Scientist: The target is a bacterial XRE family transcriptional regulator.

Target sequence: MNNTTEQHLGSSFEDFLREESLLEETTAIATKRVLAWQIAEAMKKQNLTKTEMANKMQTNRASLNRLLDGNDTSLTLMTLAKAAAVLGLKVNIELVSLNEKLSSSAVDI

Starting minibinder sequence: SKREQELLVEITDLLRRFRKAKRKGDKKAMEKIHKEILKAMVEFGGEVGVEIDVEEYMEKGKADELIEELIEKVAKKNLQIGKPLIEIAILLNR

Backbone model:
């Protein structure tokens, strides 16, 4: 009976992260590093210094440094929205199923 | 892609073996498996056209620098592929 085994193999990386009790932390850090990189690249393309960016966000330099630190996962949605508005970016967030053969868009059960 | 999924399955198996070697205190197995993981990670980045000479970095003992360069280059090309690499790197440092 191999069908159960194939399903476990299909999501095995996330299962491994869950088994190690690391899924939540690695997801948060990986997501934050991607966001921090995107914000830094947008600032670079627009020639914004950290001082200018913090002023436009109406925040201080320390809060901006935390935003740009990929290992600091304490980001708020409000802070993300402020950064996106200053940079002319849209925020698109989606939660999708991991382990089932069904995607969220395909679930009509 | 299909090759990306195959590589992620291979890396997951290597990570399980790495964890097992770590619990046993088998430093030689850990080092060998760590090198296998690094090579598979570089091949994973190759699926989006990122090529890094893994042997050059390993000869110089610069595994951490290899990982960070790979992540940066891959994330610039494809963020979906960059996230798994970040997660793997976190696991290797734990």
């Amino acid at each position: 009976m191999n069908n159960t085994t194939e399903q476990h193999l299909g999501s095995s990386f996330e299962d491994f992260l869950r088994e190690e009790s690391l899924l939540e932390e690695t997801t948060a850090i990986a997501t934050k590093r991607v966001l921090a990189w995107q914000i830094a690249e947008a600032m670079k393309k627009q020639n914004l210094t950290k001082t200018e960016m913090a002023n436009k966000m109406q925040t201080n330099r320390a809060s901006l440094n935390r935003l740009l630190d990929g290992n600091d996962t304490s980001l708020t949605l409000m802070t993300l929205a402020k950064a996106a508005a200053v940079l002319g970016l849209k925020v698109n967030i989606e939660l999708v199923s991991l382990n089932e053969k069904l995607s969220s868009s395909a679930v009509d059960i | 892609s299909k090759r990306e999924q195959e590589l992620l399955v291979e890396i997951t198996d290597l990570l399980r073996r790495f964890r097992k070697a770590k619990r046993k205190g088998d430093k030689k197995a850990m080092e060998k498996i760590h090198k296998e993981i690094l090579k598979a990670m570089v091949e994973f980045g190759g699926e989006v056209g990122v090529e890094i000479d893994v042997e050059e970095y390993m000869e110089k003992g610069k595994a951490d620098e290899l990982i960070e360069e790979l992540i940066e280059k891959v994330a610039k090309k494809n963020l979906q592929i960059g996230k798994p690499l970040i997660e793997i790197a976190i696991l290797l440092n734990r």

Colleague: All structures and effects here are computed rather than measured, and come from comparing predicted interfaces.

Scientist: The first swap is L15I. The binder's L15, in helix 1, rests against the target's F16. What happens with isoleucine?

Colleague: The variant ranks about level with the start, which stays the parent. I15 still meets F16, so either aliphatic shape seems to serve beside that ring.

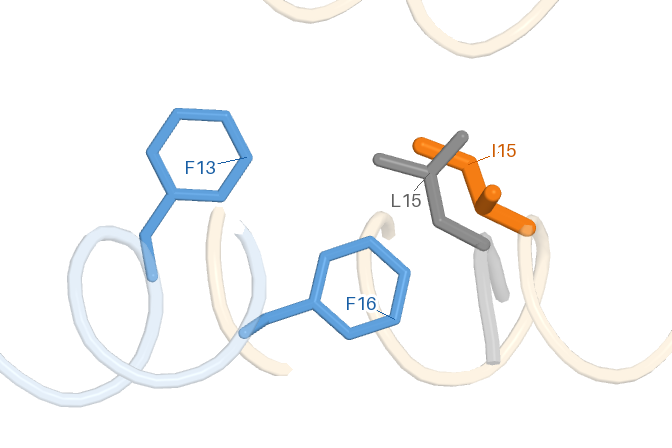
L15I with target F13 and F16; close-ups show the old side chain in gray, the new one in orange and target residues in blue. Each close-up shows one of several predicted models, with close polar atoms joined by dashes; the description keeps to bonds found in a majority of the models.

Scientist: What about V9D? This helix 1 valine only grazes the target's L9.

Colleague: Predicted affinity is essentially unchanged, and the swap is not kept. D9 makes fuller contact with target L9, but a charged group probably gains little from lying against a leucine.

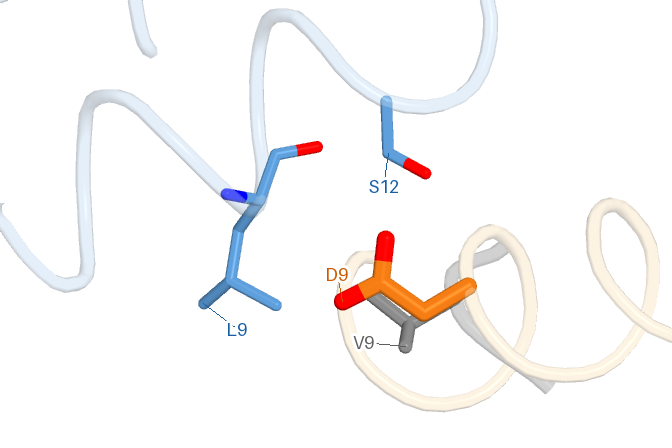
V9D with target L9 and S12.

Scientist: Next is L15F+E68M+I86Y. Binder L15 touches target F16, E68 in helix 4 forms a salt bridge with target R33, and I86 in helix 5 lies against target A30 and R33.

Colleague: That ranks worse, so the parent stands. The variant has no reliable predicted placement, which leaves its contacts unknown. Removing a charge pair or crowding the interface with two rings could be responsible, but the swaps cannot be judged separately.

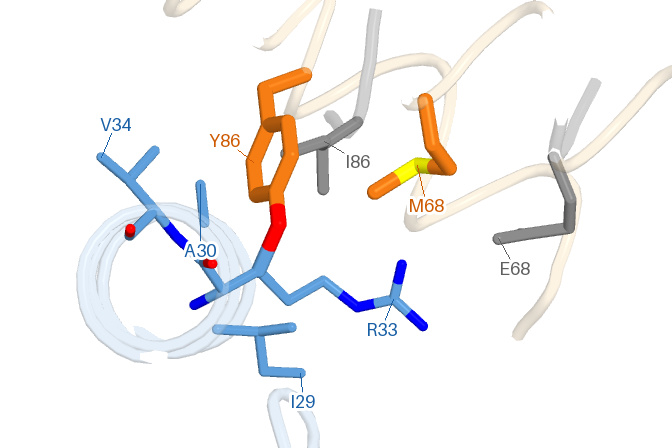
I86Y and E68M with target I29, A30, R33 and V34.

Scientist: And R94K? The binder's terminal arginine pairs with the target's E25.

Colleague: It makes no appreciable difference, and arginine stays. K94 preserves the salt bridge and also reaches target L22, while contacts shift around target W37. Either positive side chain appears adequate.

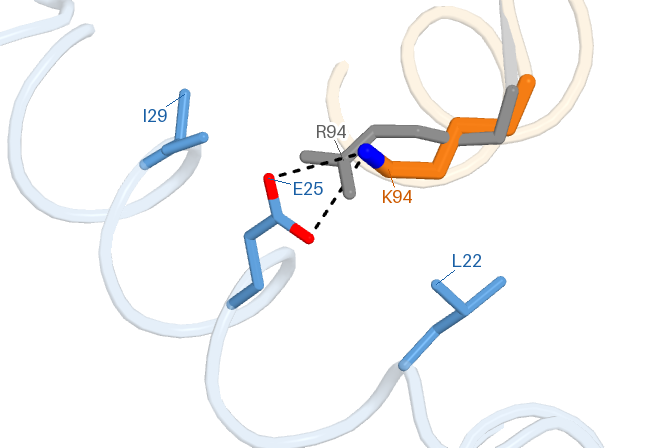
R94K with target L22, E25 and I29.

Scientist: In binder helix 4, A75 just brushes the target's W37. How does A75L fare?

Colleague: It is a large predicted gain and becomes the parent. L75 lies against W37, and binder E72 now hydrogen bonds to that tryptophan, though it also approaches the like-charged target E41. Binder I90 gains target A30, while binder L79 leaves target V34. Leucine probably fills space beside the broad indole ring that alanine is too short to occupy.

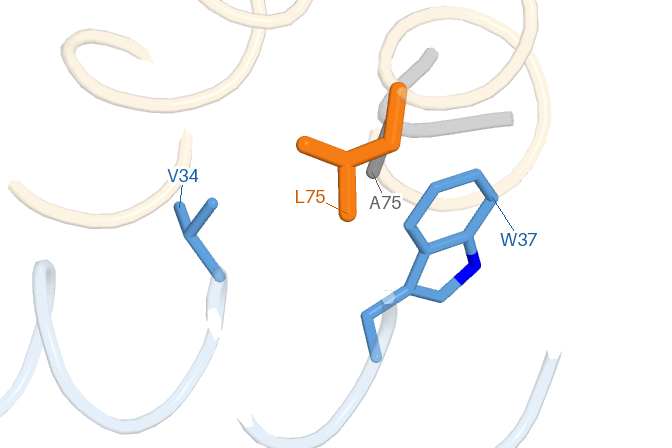
A75L with target V34 and W37.

Scientist: On that parent, K83A shortens a helix 5 lysine that runs along target A30 and V34.

Colleague: The ranking hardly moves, and lysine is retained. A83 only skims target A30, and binder I90 loses its contact with the same residue. The lysine's packing apparently contributes little in this background.

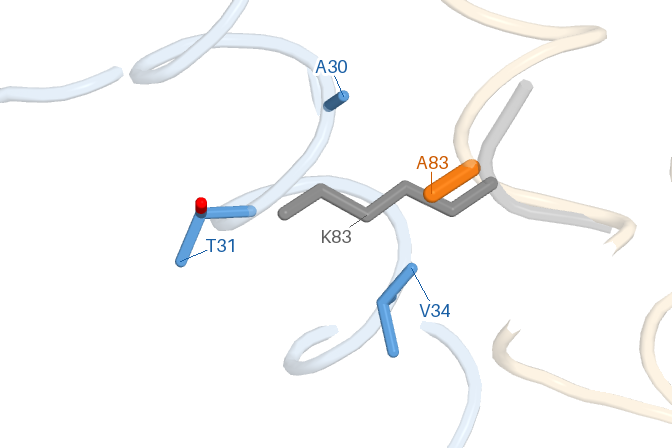
K83A with target A30, T31 and V34.

Scientist: What does R16K do? Binder R16, in helix 1, leans on target F16 and forms a salt bridge with target E19.

Colleague: Predicted binding stays much the same, so the parent does too. K16 keeps the F16 contact without the salt bridge. That pair may be worth little because water competes for both charges.

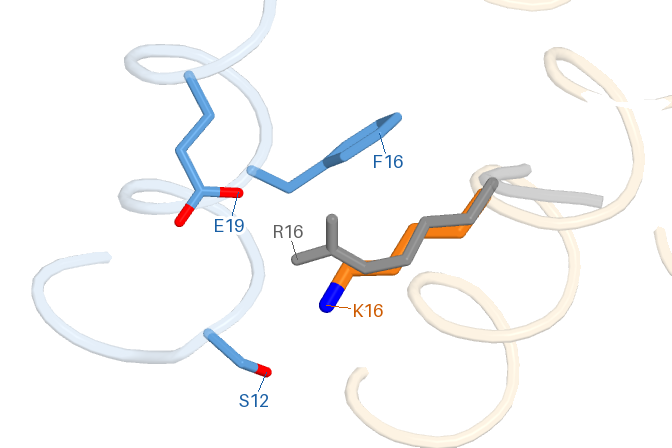
R16K with target S12, F16 and E19.

Scientist: Then L75P, replacing the binder leucine that sits against target W37.

Colleague: It is expected to reduce affinity sharply, and leucine stays. No dependable bound arrangement emerges. Proline lacks the backbone hydrogen needed for a helical hydrogen bond, so it plausibly distorts helix 4 as well as giving up leucine's reach.

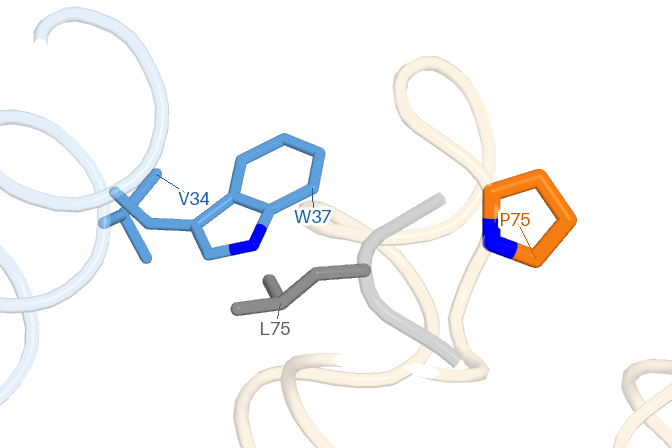
L75P laid onto the parent's pose, with target V34 and W37.

Scientist: Binder E87, in helix 5, lies among target F13, T26 and A30. What comes of E87I?

Colleague: This is predicted to improve binding and is carried forward. I87 keeps those neighbors and adds target L17. Binder L79 regains target V34, although binder L91 gives up target F13 and L17, and binder I90 leaves target A30. The patch is mostly nonpolar, so isoleucine likely avoids the cost of stripping water from a carboxylate.

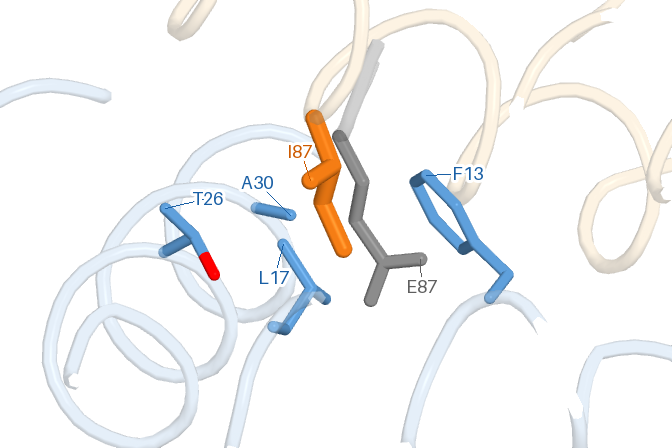
E87I with target F13, L17, T26 and A30.

Scientist: How about Q5E, early in helix 1? In the current parent, that glutamine contacts the target's L9.

Colleague: It ranks better and joins the parent. E5 still touches target L9, and binder L8 shifts from target F13 to that same leucine. No new salt bridge appears, and the contacts do not clearly explain the gain.

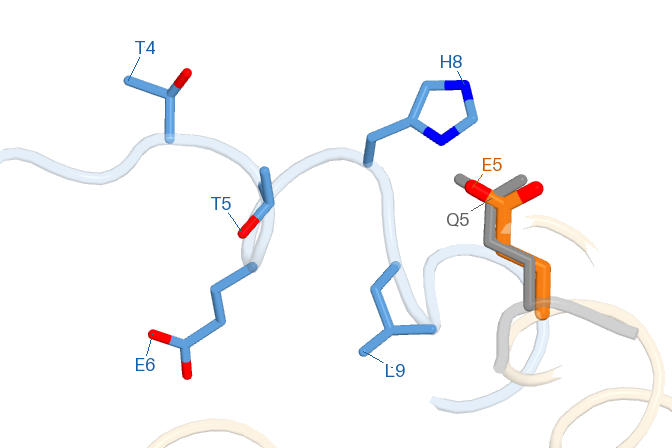
Q5E with target T4, T5, E6, H8 and L9.

Scientist: Now I87F. The binder's isoleucine is surrounded by target F13, L17, T26 and A30.

Colleague: That brings a large predicted loss, so I87 remains. F87 touches the same residues plus target T27, and binder I90 and L91 pick up contacts. However, binder K83 loses its packing against target A30 and T31, along with its hydrogen bond to T31. The rigid ring may be too bulky to let helix 5 settle as before.

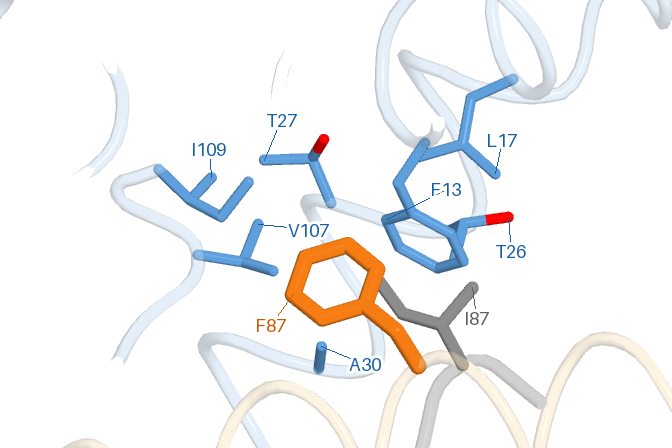
I87F with target F13, L17, T26, T27 and A30.

Scientist: What does L15I do in this parent, where binder L15 touches both F13 and F16 of the target?

Colleague: It is again about neutral and is not adopted. I15 holds on to F16 alone, suggesting that contact with F13 from this position is dispensable.

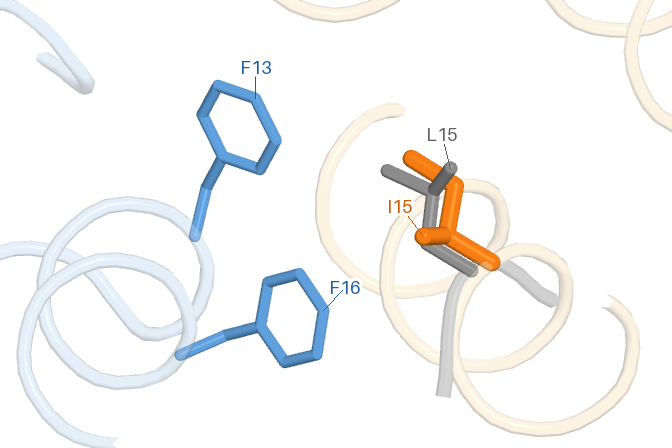
L15I with target F13 and F16.

Scientist: Consider V9A+I86V+R94K. Binder V9 now grazes target S12, I86 rests on target A30 and R33, and R94 pairs with target E25.

Colleague: The combination is predicted to impair binding and is set aside. All three new residues keep the same partners. Elsewhere, binder L79 loses target V34, while binder L8 and I90 gain target F13 and A30, respectively. Thinner packing from the smaller V86 is a reasonable suspect, since R94K is neutral in an earlier parent, but this variant does not isolate it.

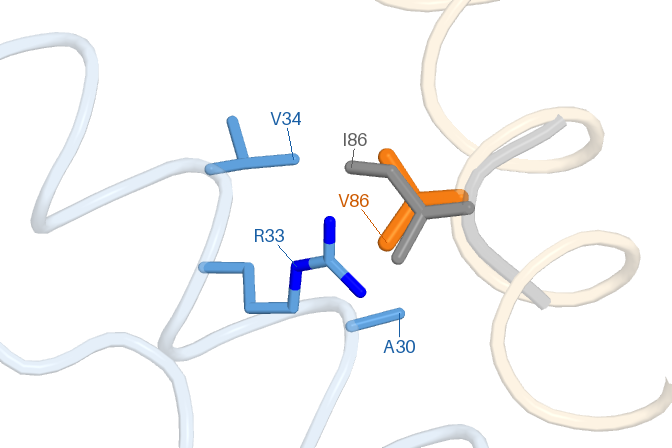
I86V with target A30, R33 and V34.

Scientist: And V9N by itself, at the binder valine that skims target S12?

Colleague: It ranks alongside the parent and is not kept. N9 is just as marginal a neighbor of S12, and binder L8 regains target F13. Position 9 seems peripheral enough to accept polar or nonpolar side chains.

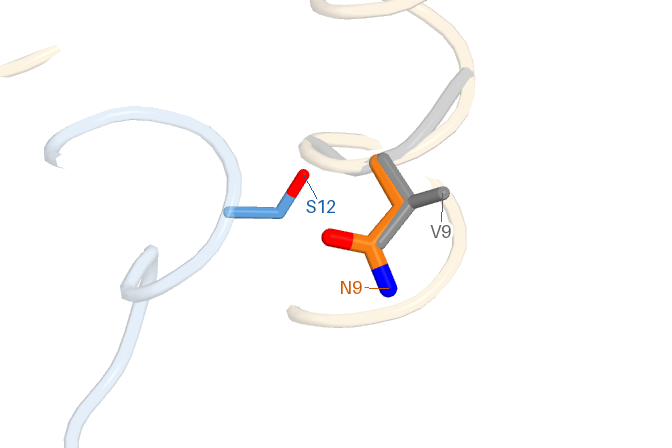
V9N with target S12.

Scientist: Next comes V9N+P84Y+R94Q. Binder V9 lightly touches target S12, P84 in helix 5 scarcely reaches target F13, and R94 has its salt bridge to target E25.

Colleague: Together they are expected to enhance affinity, and all three enter the parent. Y84 lies across target L9, G10 and F13, hydrogen bonding to the L9 backbone and to target E14. N9 remains marginal, and Q94 gives up the salt bridge, only brushing target L22. Binder L8 and T12 also gain target F13.

Tyrosine is the likeliest contributor, since it offers both a broad ring and hydrogen bonding, and V9N alone is neutral. Still, its effect is not separated from that of R94Q.

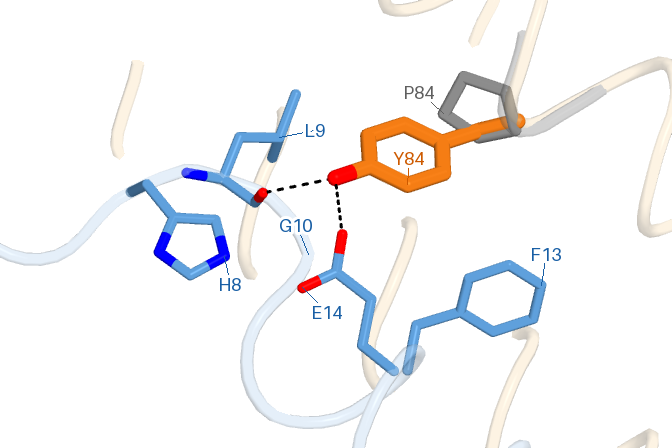
P84Y with target H8, L9, G10, F13 and E14.

Scientist: What follows from I86A? That binder isoleucine still sits against target A30 and R33.

Colleague: A predicted loss, so isoleucine is retained. A86 hardly reaches either residue. This position probably needs enough hydrocarbon to cover the target's alanine and the nonpolar stem of its arginine, which would also fit the suspicion about valine.

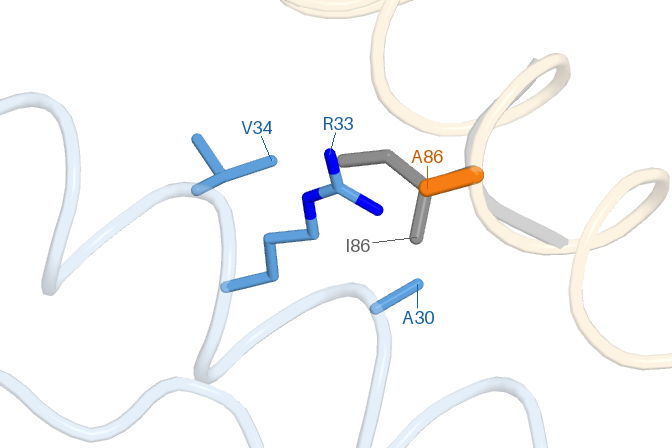
I86A with target A30, R33 and V34.

Scientist: In helix 1, binder R19 touches target F16 and forms a salt bridge with target E20. How does R19L compare?

Colleague: The two rank about equally, and the parent is unchanged. L19 lies against both F16 and E20. Either the charge pair adds little, or leucine's packing makes up for it.

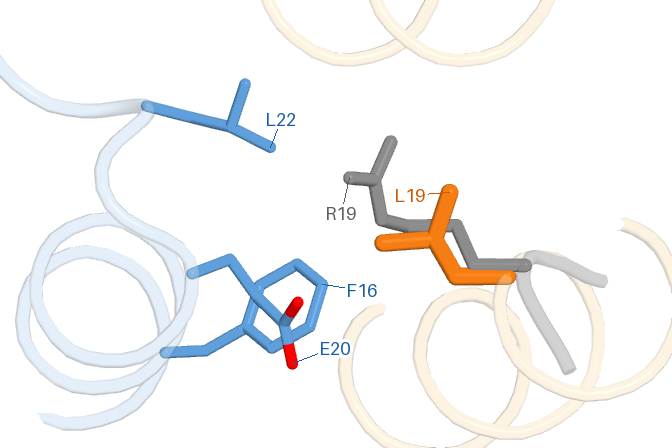
R19L with target F16, E20 and L22.

Scientist: And R16K in this background? Binder R16 still contacts target F16 and pairs with target E19.

Colleague: Once more, expected affinity holds steady and arginine stays. K16 retains F16 and loses the salt bridge. The same result in two parents supports the idea that this pair is optional.

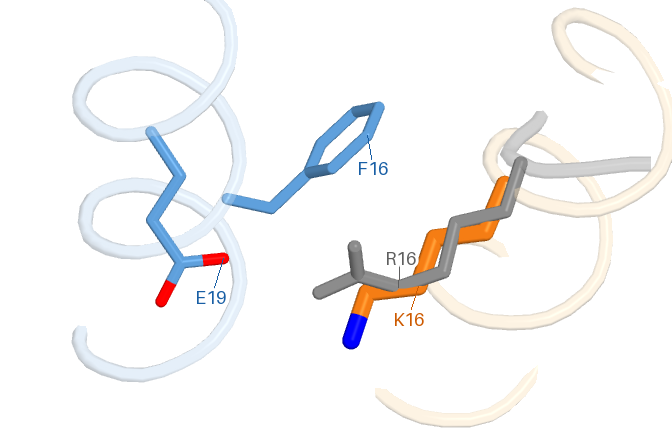
R16K with target F16 and E19.

Scientist: What about T12F+R19V+E72I? Binder T12, in helix 1, sits against target F13 and F16, and R19 meets target F16 and E20. Binder E72 both touches and hydrogen bonds to target W37, close to target E41.

Colleague: It ranks far worse and is dropped. F12 contacts target G10 and F13 but not F16. V19 touches target F16 and L22 without the salt bridge, and I72 loses the hydrogen bond and nearly all contact with W37. Other contacts rearrange too: binder L15 moves from target F16 to F13, and binder R16 separates from target E19.

A bulky F12 may displace helix 1, and a looser hold on W37 may outweigh any relief of charge repulsion. No single swap can be assigned the loss.

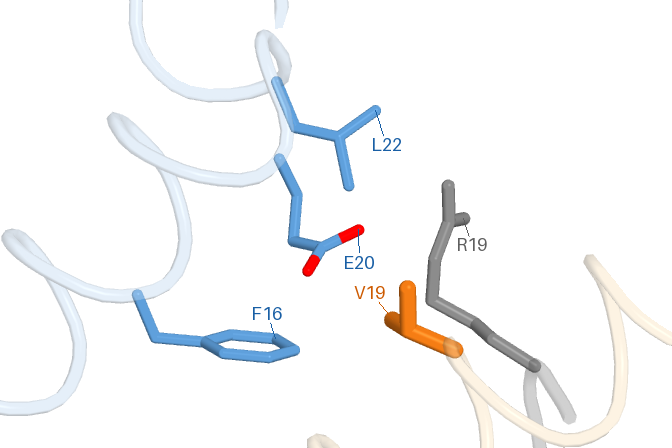
R19V with target F16, E20 and L22.

Scientist: Which design ranks best overall?

Colleague: The one carrying Q5E+V9N+A75L+P84Y+E87I+R94Q. It ranks far better than the start, and its interface is predicted with confidence.

Final sequence: SKREEELLNEITDLLRRFRKAKRKGDKKAMEKIHKEILKAMVEFGGEVGVEIDVEEYMEKGKADELIEELIEKVLKKNLQIGKYLIIIAILLNQ

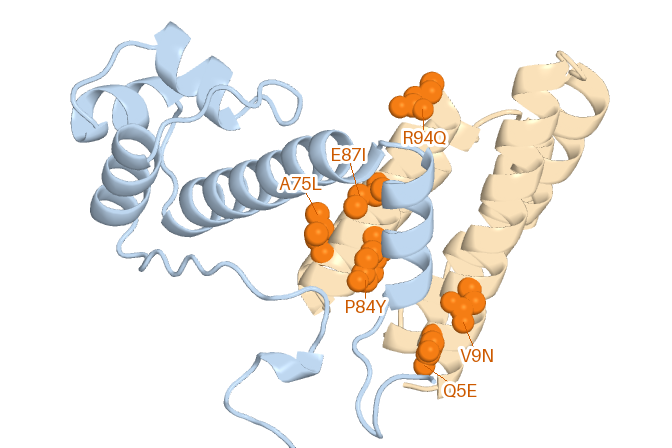
The final complex, with the target in pale blue, the binder in pale orange and side chains that differ from the start as orange spheres.

Scientist: So what does this target want from a binder?

Colleague: The predictions favor nonpolar side chains sized to fit its helical surface. Target W37 is best served here by leucine at binder position 75, with binder K76 and L79 alongside and a hydrogen bond from binder E72. The patch formed by target F13, L17, T26 and A30 prefers isoleucine at binder position 87 to glutamate or phenylalanine. Beside it, isoleucine at 86 covers target A30 and R33.

Along binder helix 1, L8, T12 and L15 cover the target's L9, F13 and F16. Glutamate is favored at binder position 5, for unclear reasons. Tyrosine at 84 adds packing and hydrogen bonds around the target's L9 loop and E14, although its support comes from a combined variant.

Binder position 9 looks tolerant, and the individual salt bridges from 16 and 19, and perhaps 94, appear replaceable. The predictions argue against proline at 75, phenylalanine at 87 and alanine at 86. They also suggest caution with aromatic rings at 12, 15 and 86, which appear only in combinations that rank worse.